# Side-chain changes in a minibinder against a Parvimonas DUF5301 protein

The target is a DUF5301 domain-containing protein from Parvimonas.

Target sequence: MKNFKKYLVLLFCLTLLSACGRDKIVLPKPADLDYIKVVRVMNKIDEKEILKIENQEEIKNFVDEISGATKTKDESIQDEPVNVDMYFKVEFYHKVSKDNPSKLYIYKTKKYTEKEYIYFEQPYRGIFKKNLNDLKFIKGLQ

Starting binder sequence: NPLSPPEIMFLIRIVRMLIRTLPNLREQLLARMARNREEAEEQEGEDAEEQEEQAEEDKQLEKMIVSIIDILKRIIRILQQMLQQ

In silico complex, binder last:
Amino acid sequence: MKNFKKYLVLLFCLTLLSACGRDKIVLPKPADLDYIKVVRVMNKIDEKEILKIENQEEIKNFVDEISGATKTKDESIQDEPVNVDMYFKVEFYHKVSKDNPSKLYIYKTKKYTEKEYIYFEQPYRGIFKKNLNDLKFIKGLQ
Amino acid sequence: NPLSPPEIMFLIRIVRMLIRTLPNLREQLLARMARNREEAEEQEGEDAEEQEEQAEEDKQLEKMIVSIIDILKRIIRILQQMLQQ
């Protein structure tokens, strides 16, 4: 009797957690960032820092460009993208906590064969996409 | 009493839902810490001292959230390995 009520409460909590699955991409506020670092990663072992963005206007433009990305059906269940040969690791360094940057991954994927989209993965939070034609700065990352 | 593959997949789903919430909570805490830092720079005396104590408490909470996220990530990795067995 008491155990059934505990299971019902647990099931109700699981239902509430499922309702929280409607996520838009949530990004750090540009003004809260000290700088952004972009690292190109090839074949998971070849890492090269390609950008360090310290100018506040450039930081705002970078974050705003990613804003509005729409969630895909794929889930992120890992620390880094899988089945992608090249991706960009974006680290958002906060003014108040520089030791633990917020991470975002940017890549194209052969899995979808949709060459008009760029994908944004927030580890464990979701995989989002945006039309390539809506991107200016991020389009030039190569 | 080994767990069946459907039971392991169910646990993975639960832990994944928890992992999604904590990073969002951390980002919200970071945003609050940034606002409080700006207000503390404008304040003097006793108000500035209270802001420093609150900032330290927030920093400890952020560290706790990061630690919990790391634990949950380890749990989901173990569960994923059990599926491959």

Every structure and binding outcome here comes from computation, not measurement.

1. The first mutant carries E27→N, and relative to the starting binder its predicted binding is essentially unchanged. On binder helix 1, E27 hydrogen-bonds to target S102, whereas the shorter, neutral asparagine bonds to the backbone of target L27. The binder shifts, gaining packing against target Y124 and R125 but losing, among other contacts, a salt bridge to target D79. These effects may offset each other. The starting binder remains the working design.

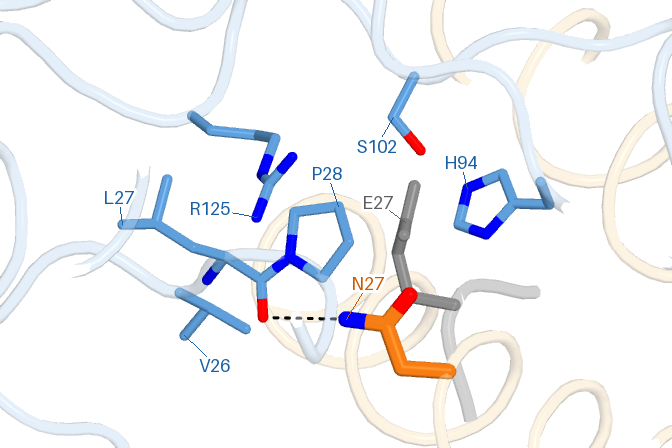
E27→N near target L27, S102 and R125, with the old side chain in gray, the new one in orange and target residues in blue. These views use one predicted model apiece and draw its polar contacts as dashes; a bond that most other predictions lack is treated as absent in the text.

2. With Q84→S, modelled binding holds steady. This position at the end of binder helix 2 makes no lasting target contact as either glutamine or serine, which probably explains the indifference. The change is not kept.

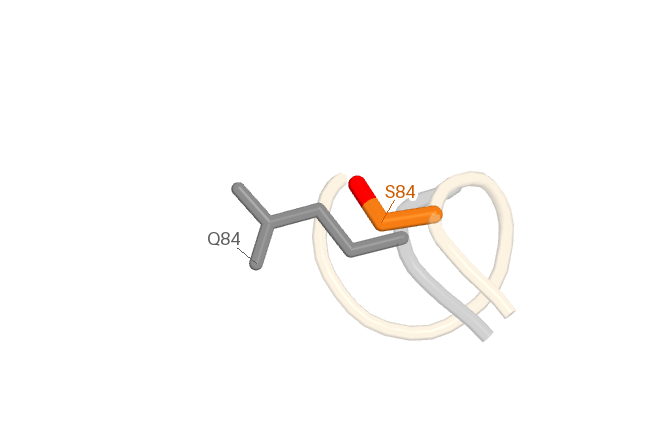
Q84→S, with no target residue near enough to draw.

3. Introducing F10→A/E27→R/M33→F brings a large decline in predicted binding. In the working design, E27 bonds to target S102, M33 rests against target V96, and F10 has no stable target partner. The mutant cannot be placed reliably, so its contacts are unknown. Charge reversal near target R125, crowding at V96 or lost packing within the binder could each contribute. All three changes are dropped.

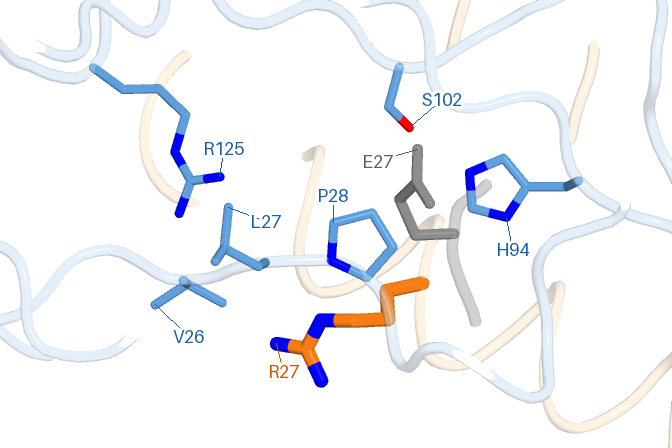
E27→R with target H94, S102 and R125.

4. K73→W is expected to lower affinity for the target. On binder helix 2, K73 forms a salt bridge with target D79 and lies against target Y124. Tryptophan replaces this flexible, charged side chain with a rigid double ring. Its bulk may fit poorly here, although the mutant's placement is too uncertain to show a clash. Lysine stays.

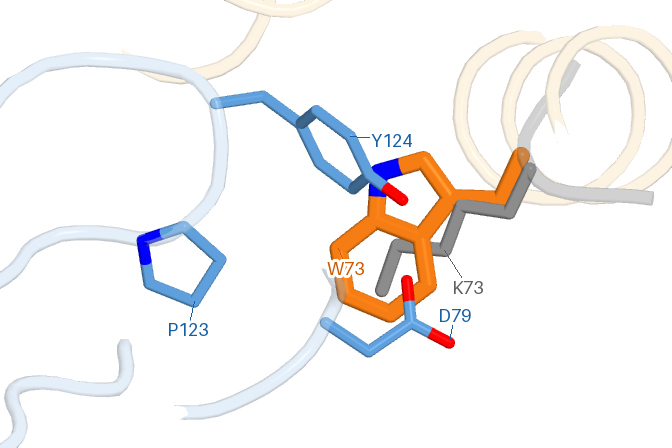
K73→W beside target D79, P123 and Y124.

5. Should the binder carry L30→Q, its predicted affinity falls sharply. L30, on helix 1, sits against target H94, and no dependable binding position emerges with glutamine in its place. A likely reading is that the histidine ring favors a nonpolar partner, since an amide is costly to bury without hydrogen bonds. Leucine is retained.

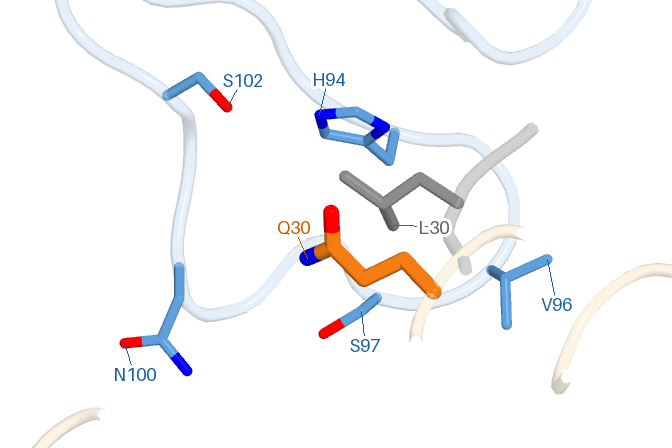
L30→Q among target H94, V96 and S102.

6. For R16→Q/E27→T/A31→F, computed binding stays level with the working design. Binder residue 16 gives up its salt bridge to target E75 and now only grazes target I77. Binder T27 hydrogen-bonds to target R125 in place of S102, while F31 brushes target V26 through K29 and D32 without settling against them. The binder shifts, bringing its E38 near the like-charged target D32. The changes are not carried forward.

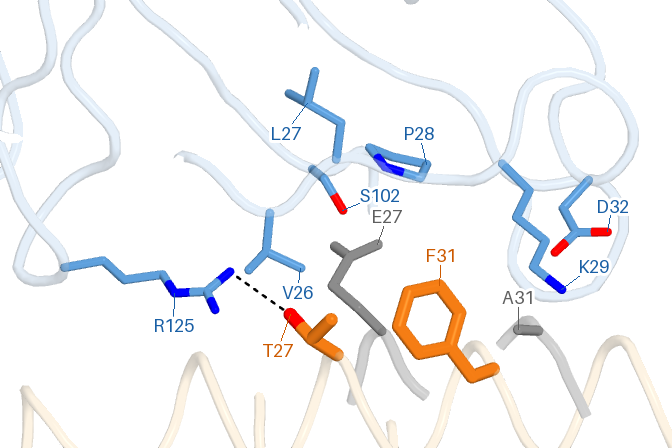
E27→T/A31→F with target P28, K29, D32, S102 and R125.

7. With R37→L, predicted binding holds steady. Binder R37 hydrogen-bonds to the backbone of target K95 and leans on target V96. Leucine cannot make that bond and hardly reaches V96, but binder L30 picks up contact with the valine. The arginine's contacts thus appear replaceable, and the working design stands.

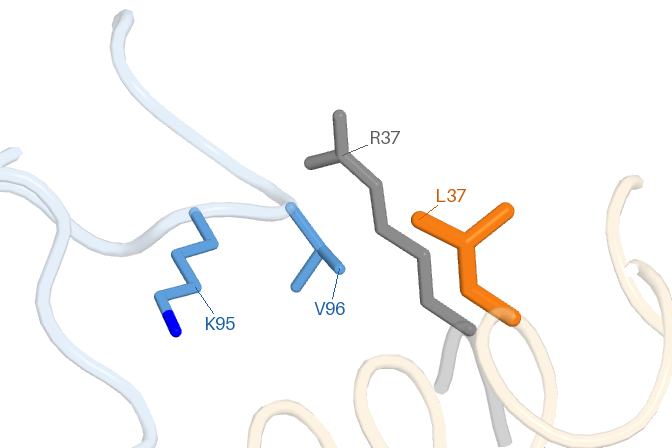
R37→L next to target K95 and V96.

8. Introducing E27→D/L30→F/E62→K produces a steep decline in modelled binding. The original binder residues contact target S102, H94 and S97, respectively, and the mutant yields no trustworthy arrangement for comparison. Given the sensitivity of position 30 in mutant 5, an oversized ring beside H94 is a plausible cause, but its effect is not isolated. The set is discarded.

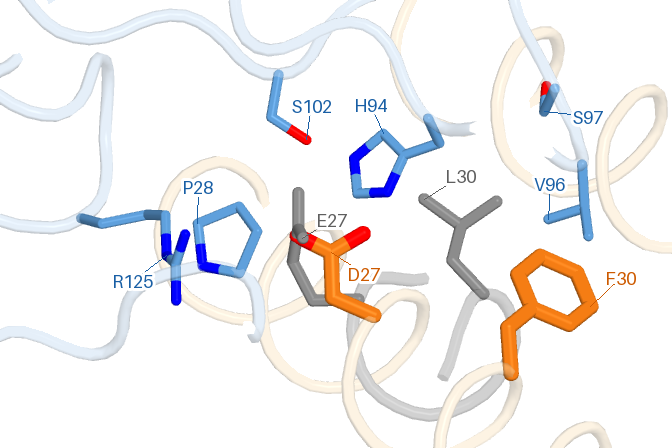
E27→D/L30→F laid onto the earlier design's pose, near target H94, V96, S102 and R125.

9. N24→D/E62→K/K73→R is expected to leave affinity intact. Binder D24 replaces a hydrogen bond to target R125 with salt bridges to target R22 and R125. Binder K62 hydrogen-bonds to target S97 and N100 and pairs with target D99, while R73 preserves the contacts with target D79 and Y124. The added charge pairs bring no net predicted gain, perhaps because they must shed water to form, or because the shifted binder puts its E38 near target D32. None of the changes is adopted.

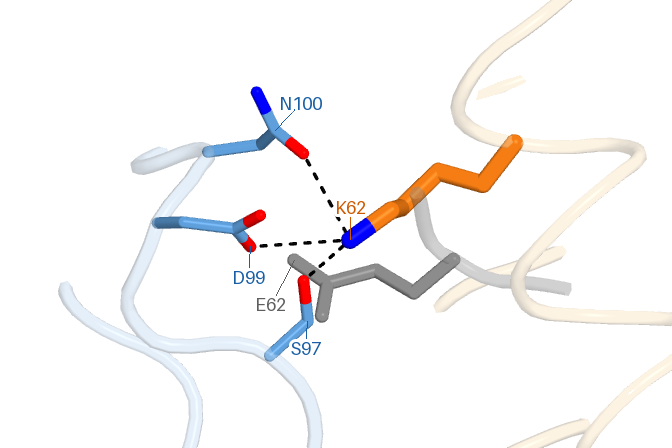
E62→K with target S97, D99 and N100.

10. If the binder carries A34→V, its computed affinity stays about the same. Alanine at this helix 1 position contacts target D32, and the larger valine also reaches target K95 and V96. Further packing appears against target V26, P28 and Y124, while binder K73 loses its salt bridge to target D79. There seems to be room for valine but little benefit, and alanine remains.

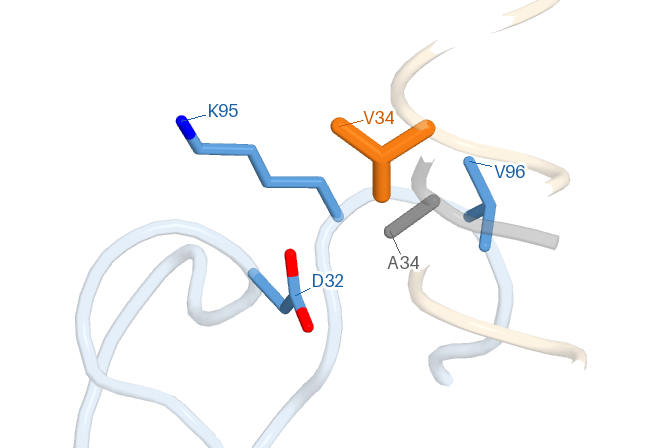
A34→V beside target D32, K95 and V96.

11. For R37→F/K73→I/I76→M, predicted binding is about equal to that of the working design. Binder F37 loses the contacts with target K95 and V96. On helix 2, I73 forfeits the salt bridge to target D79 but stays against target Y124, which M76 meets more fully than isoleucine does. This tolerance suggests that tryptophan's size or shape, more than the missing charge, accounts for mutant 4. The changes are set aside.

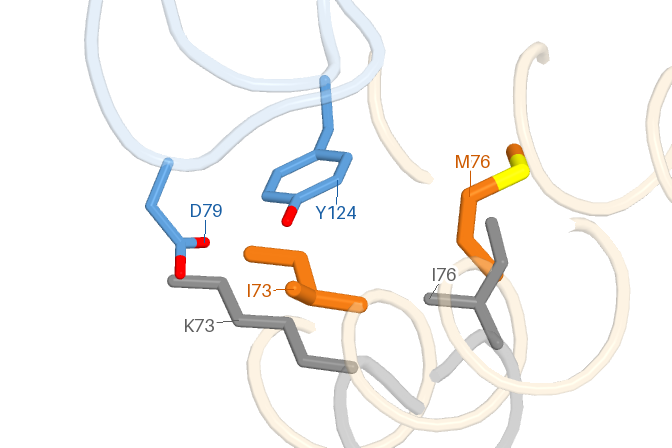
K73→I/I76→M with target D79 and Y124.

12. With M17→Q, modelled binding shows no real movement. Neither side chain at this helix 1 position engages the target consistently in the present arrangement, so the added polarity has no evident contact to disturb. Methionine stays.

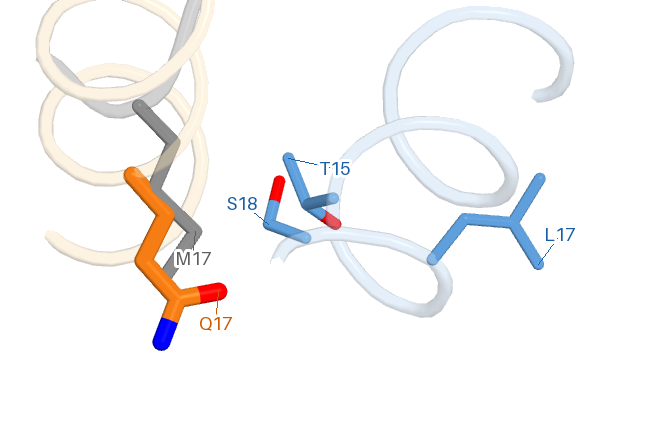
M17→Q near target T15, L17 and S18.

13. Introducing E27→K/L30→F/I76→E gives a large drop in predicted binding. In the working design these positions bond to target S102, rest on target H94 and lightly touch target Y124, respectively. The mutant's contacts cannot be assigned with confidence. Phenylalanine at 30 is again suspect, but a positive charge near target R125 or a carboxylate beside Y124 could also be responsible. None is retained.

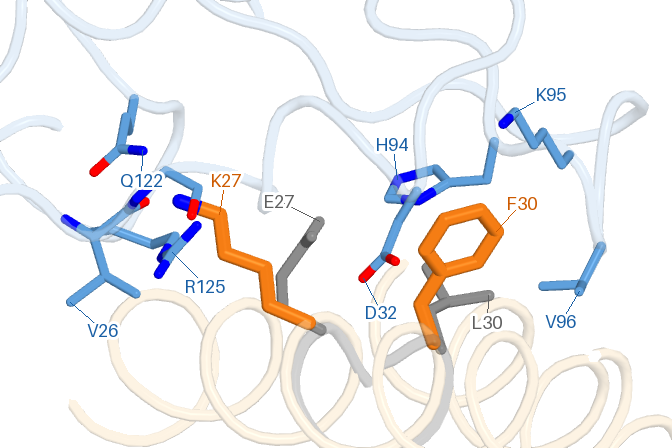
E27→K/L30→F laid onto the earlier design's pose, with target H94, V96 and R125.

14. R26→S is expected to lower affinity greatly. R26, on binder helix 1, lies against target N100 and hydrogen-bonds to its backbone. Serine is probably too short to reach this loop, although the model gives no reliable placement to confirm it. Since this change is made alone, it points to R26 as an anchor, and arginine is kept.

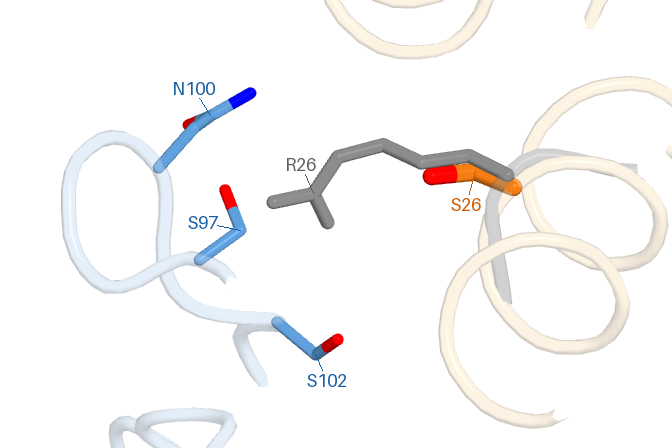
R26→S with target S97, N100 and S102.

15. Should the binder carry E62→L, its predicted affinity rises by a large margin. On helix 2, glutamate's hydrogen bond to target S97 gives way to leucine's packing against target N100. The binder shifts, and its R26 gains a hydrogen bond to the backbone of target P101. An uncharged side chain may be easier to bury against this loop than glutamate or the lysine of mutant 9, and may help R26 seat more closely. This mutant becomes the working design.

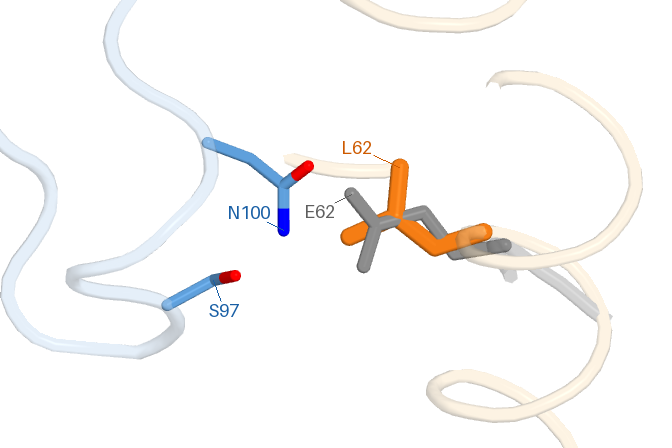
E62→L near target S97 and N100, with the old binder laid onto the new pose.

16. For I8→L/R16→Q/P23→F, computed binding improves over the new working design. Binder position 8 has no lasting target contact before or after. Binder R16 no longer has a steady partner in the working design, whereas Q16 rests on target I77. Binder P23 contacts target R125, and phenylalanine covers both R125 and Y124. An aromatic ring suits those flat side chains, and removing proline may also regularize helix 1. The binder shifts, its E7 pairing with target K5, and its I14 and M17 meeting target F12 and T15. No single change can be credited, and all three enter the working design.

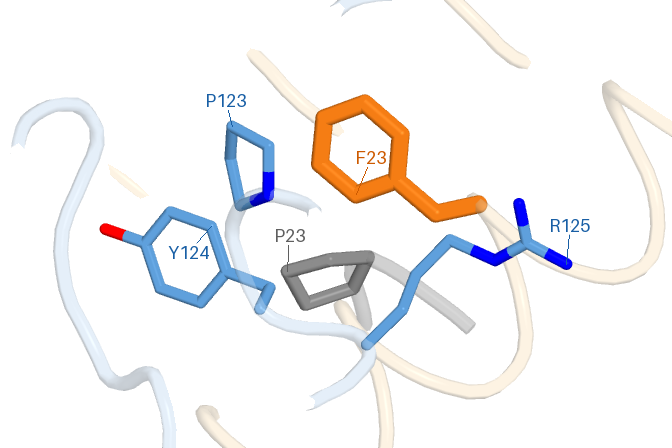
P23→F beside target P123, Y124 and R125.

17. Introducing M17→R/R20→D/E27→D yields no clear shift in predicted binding. Binder residue 17 exchanges packing against target F12 and T15 for glancing contacts. Binder residue 20 switches its salt bridge from target E75 to target R22 and R125, and D27 also pairs with R125, leaving target S102. Contacts grow at target I77 and Y124, but packing at target N100 and the bridge to target K5 are lost. The exchange appears roughly even, and the changes are not kept.

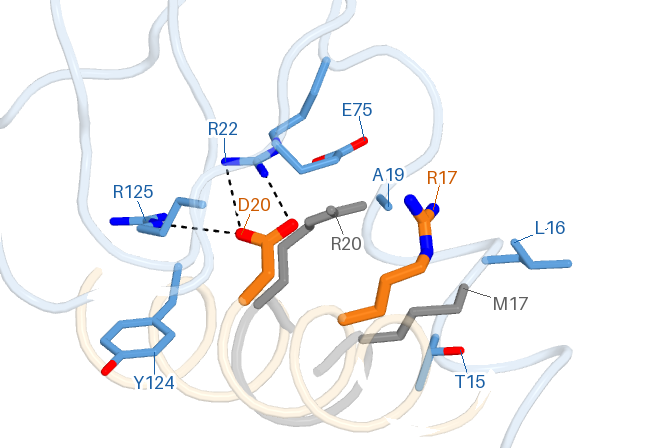
M17→R/R20→D with target T15, R22, E75 and R125.

18. E7→N is expected to leave affinity essentially intact. Near the start of binder helix 1, E7 forms a salt bridge with target K5, whereas neutral asparagine finds no lasting partner. That charge pair probably contributes little. The working design is unchanged.

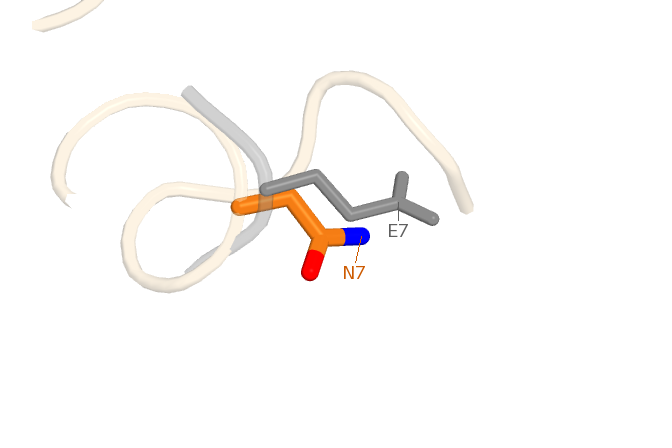
E7→N with the old binder laid onto the new pose and no target residue near enough to draw.

The best design overall comes from mutant 16 and carries I8→L/R16→Q/P23→F/E62→L. Its predicted binding is far stronger than that of the starting binder, and its interface is modelled with confidence.

Final binder sequence: NPLSPPELMFLIRIVQMLIRTLFNLREQLLARMARNREEAEEQEGEDAEEQEEQAEEDKQLLKMIVSIIDILKRIIRILQQMLQQ

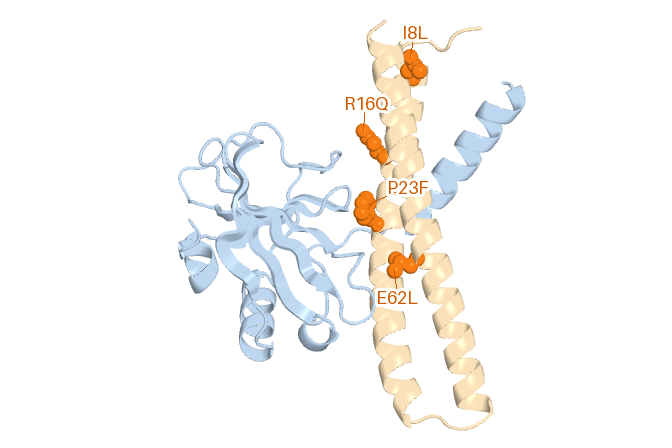
The final complex, with the target in pale blue, the binder in pale orange and side chains that differ from the start as orange spheres.

The predictions favor a binder that holds the target's H94 to S102 segment with three side chains: a long hydrogen-bond donor at 26 (arginine) for the backbone of N100 and P101, a medium-sized nonpolar residue at 30 (leucine) against H94, and another at 62 (leucine) against N100. Each is supported by a change made alone. Phenylalanine at 23, against target Y124 and R125, and glutamine at 16, against target I77, are favored as part of a group. In that arrangement, binder L11, I14, M17 and L18 offer a nonpolar face to the target helix spanning F4 to T15.

The predictions argue against shortening binder residue 26 to serine, making 30 polar or placing tryptophan at 73, where lysine, arginine and isoleucine all appear acceptable. Phenylalanine at 30 and a positive charge at 27 also warrant caution, although they occur only alongside other changes. Binder positions 7, 34, 37 and 84 tolerate the substitutions tried, and mutants with new salt bridges to target R22, R125 or D99 show no net gain in predicted binding.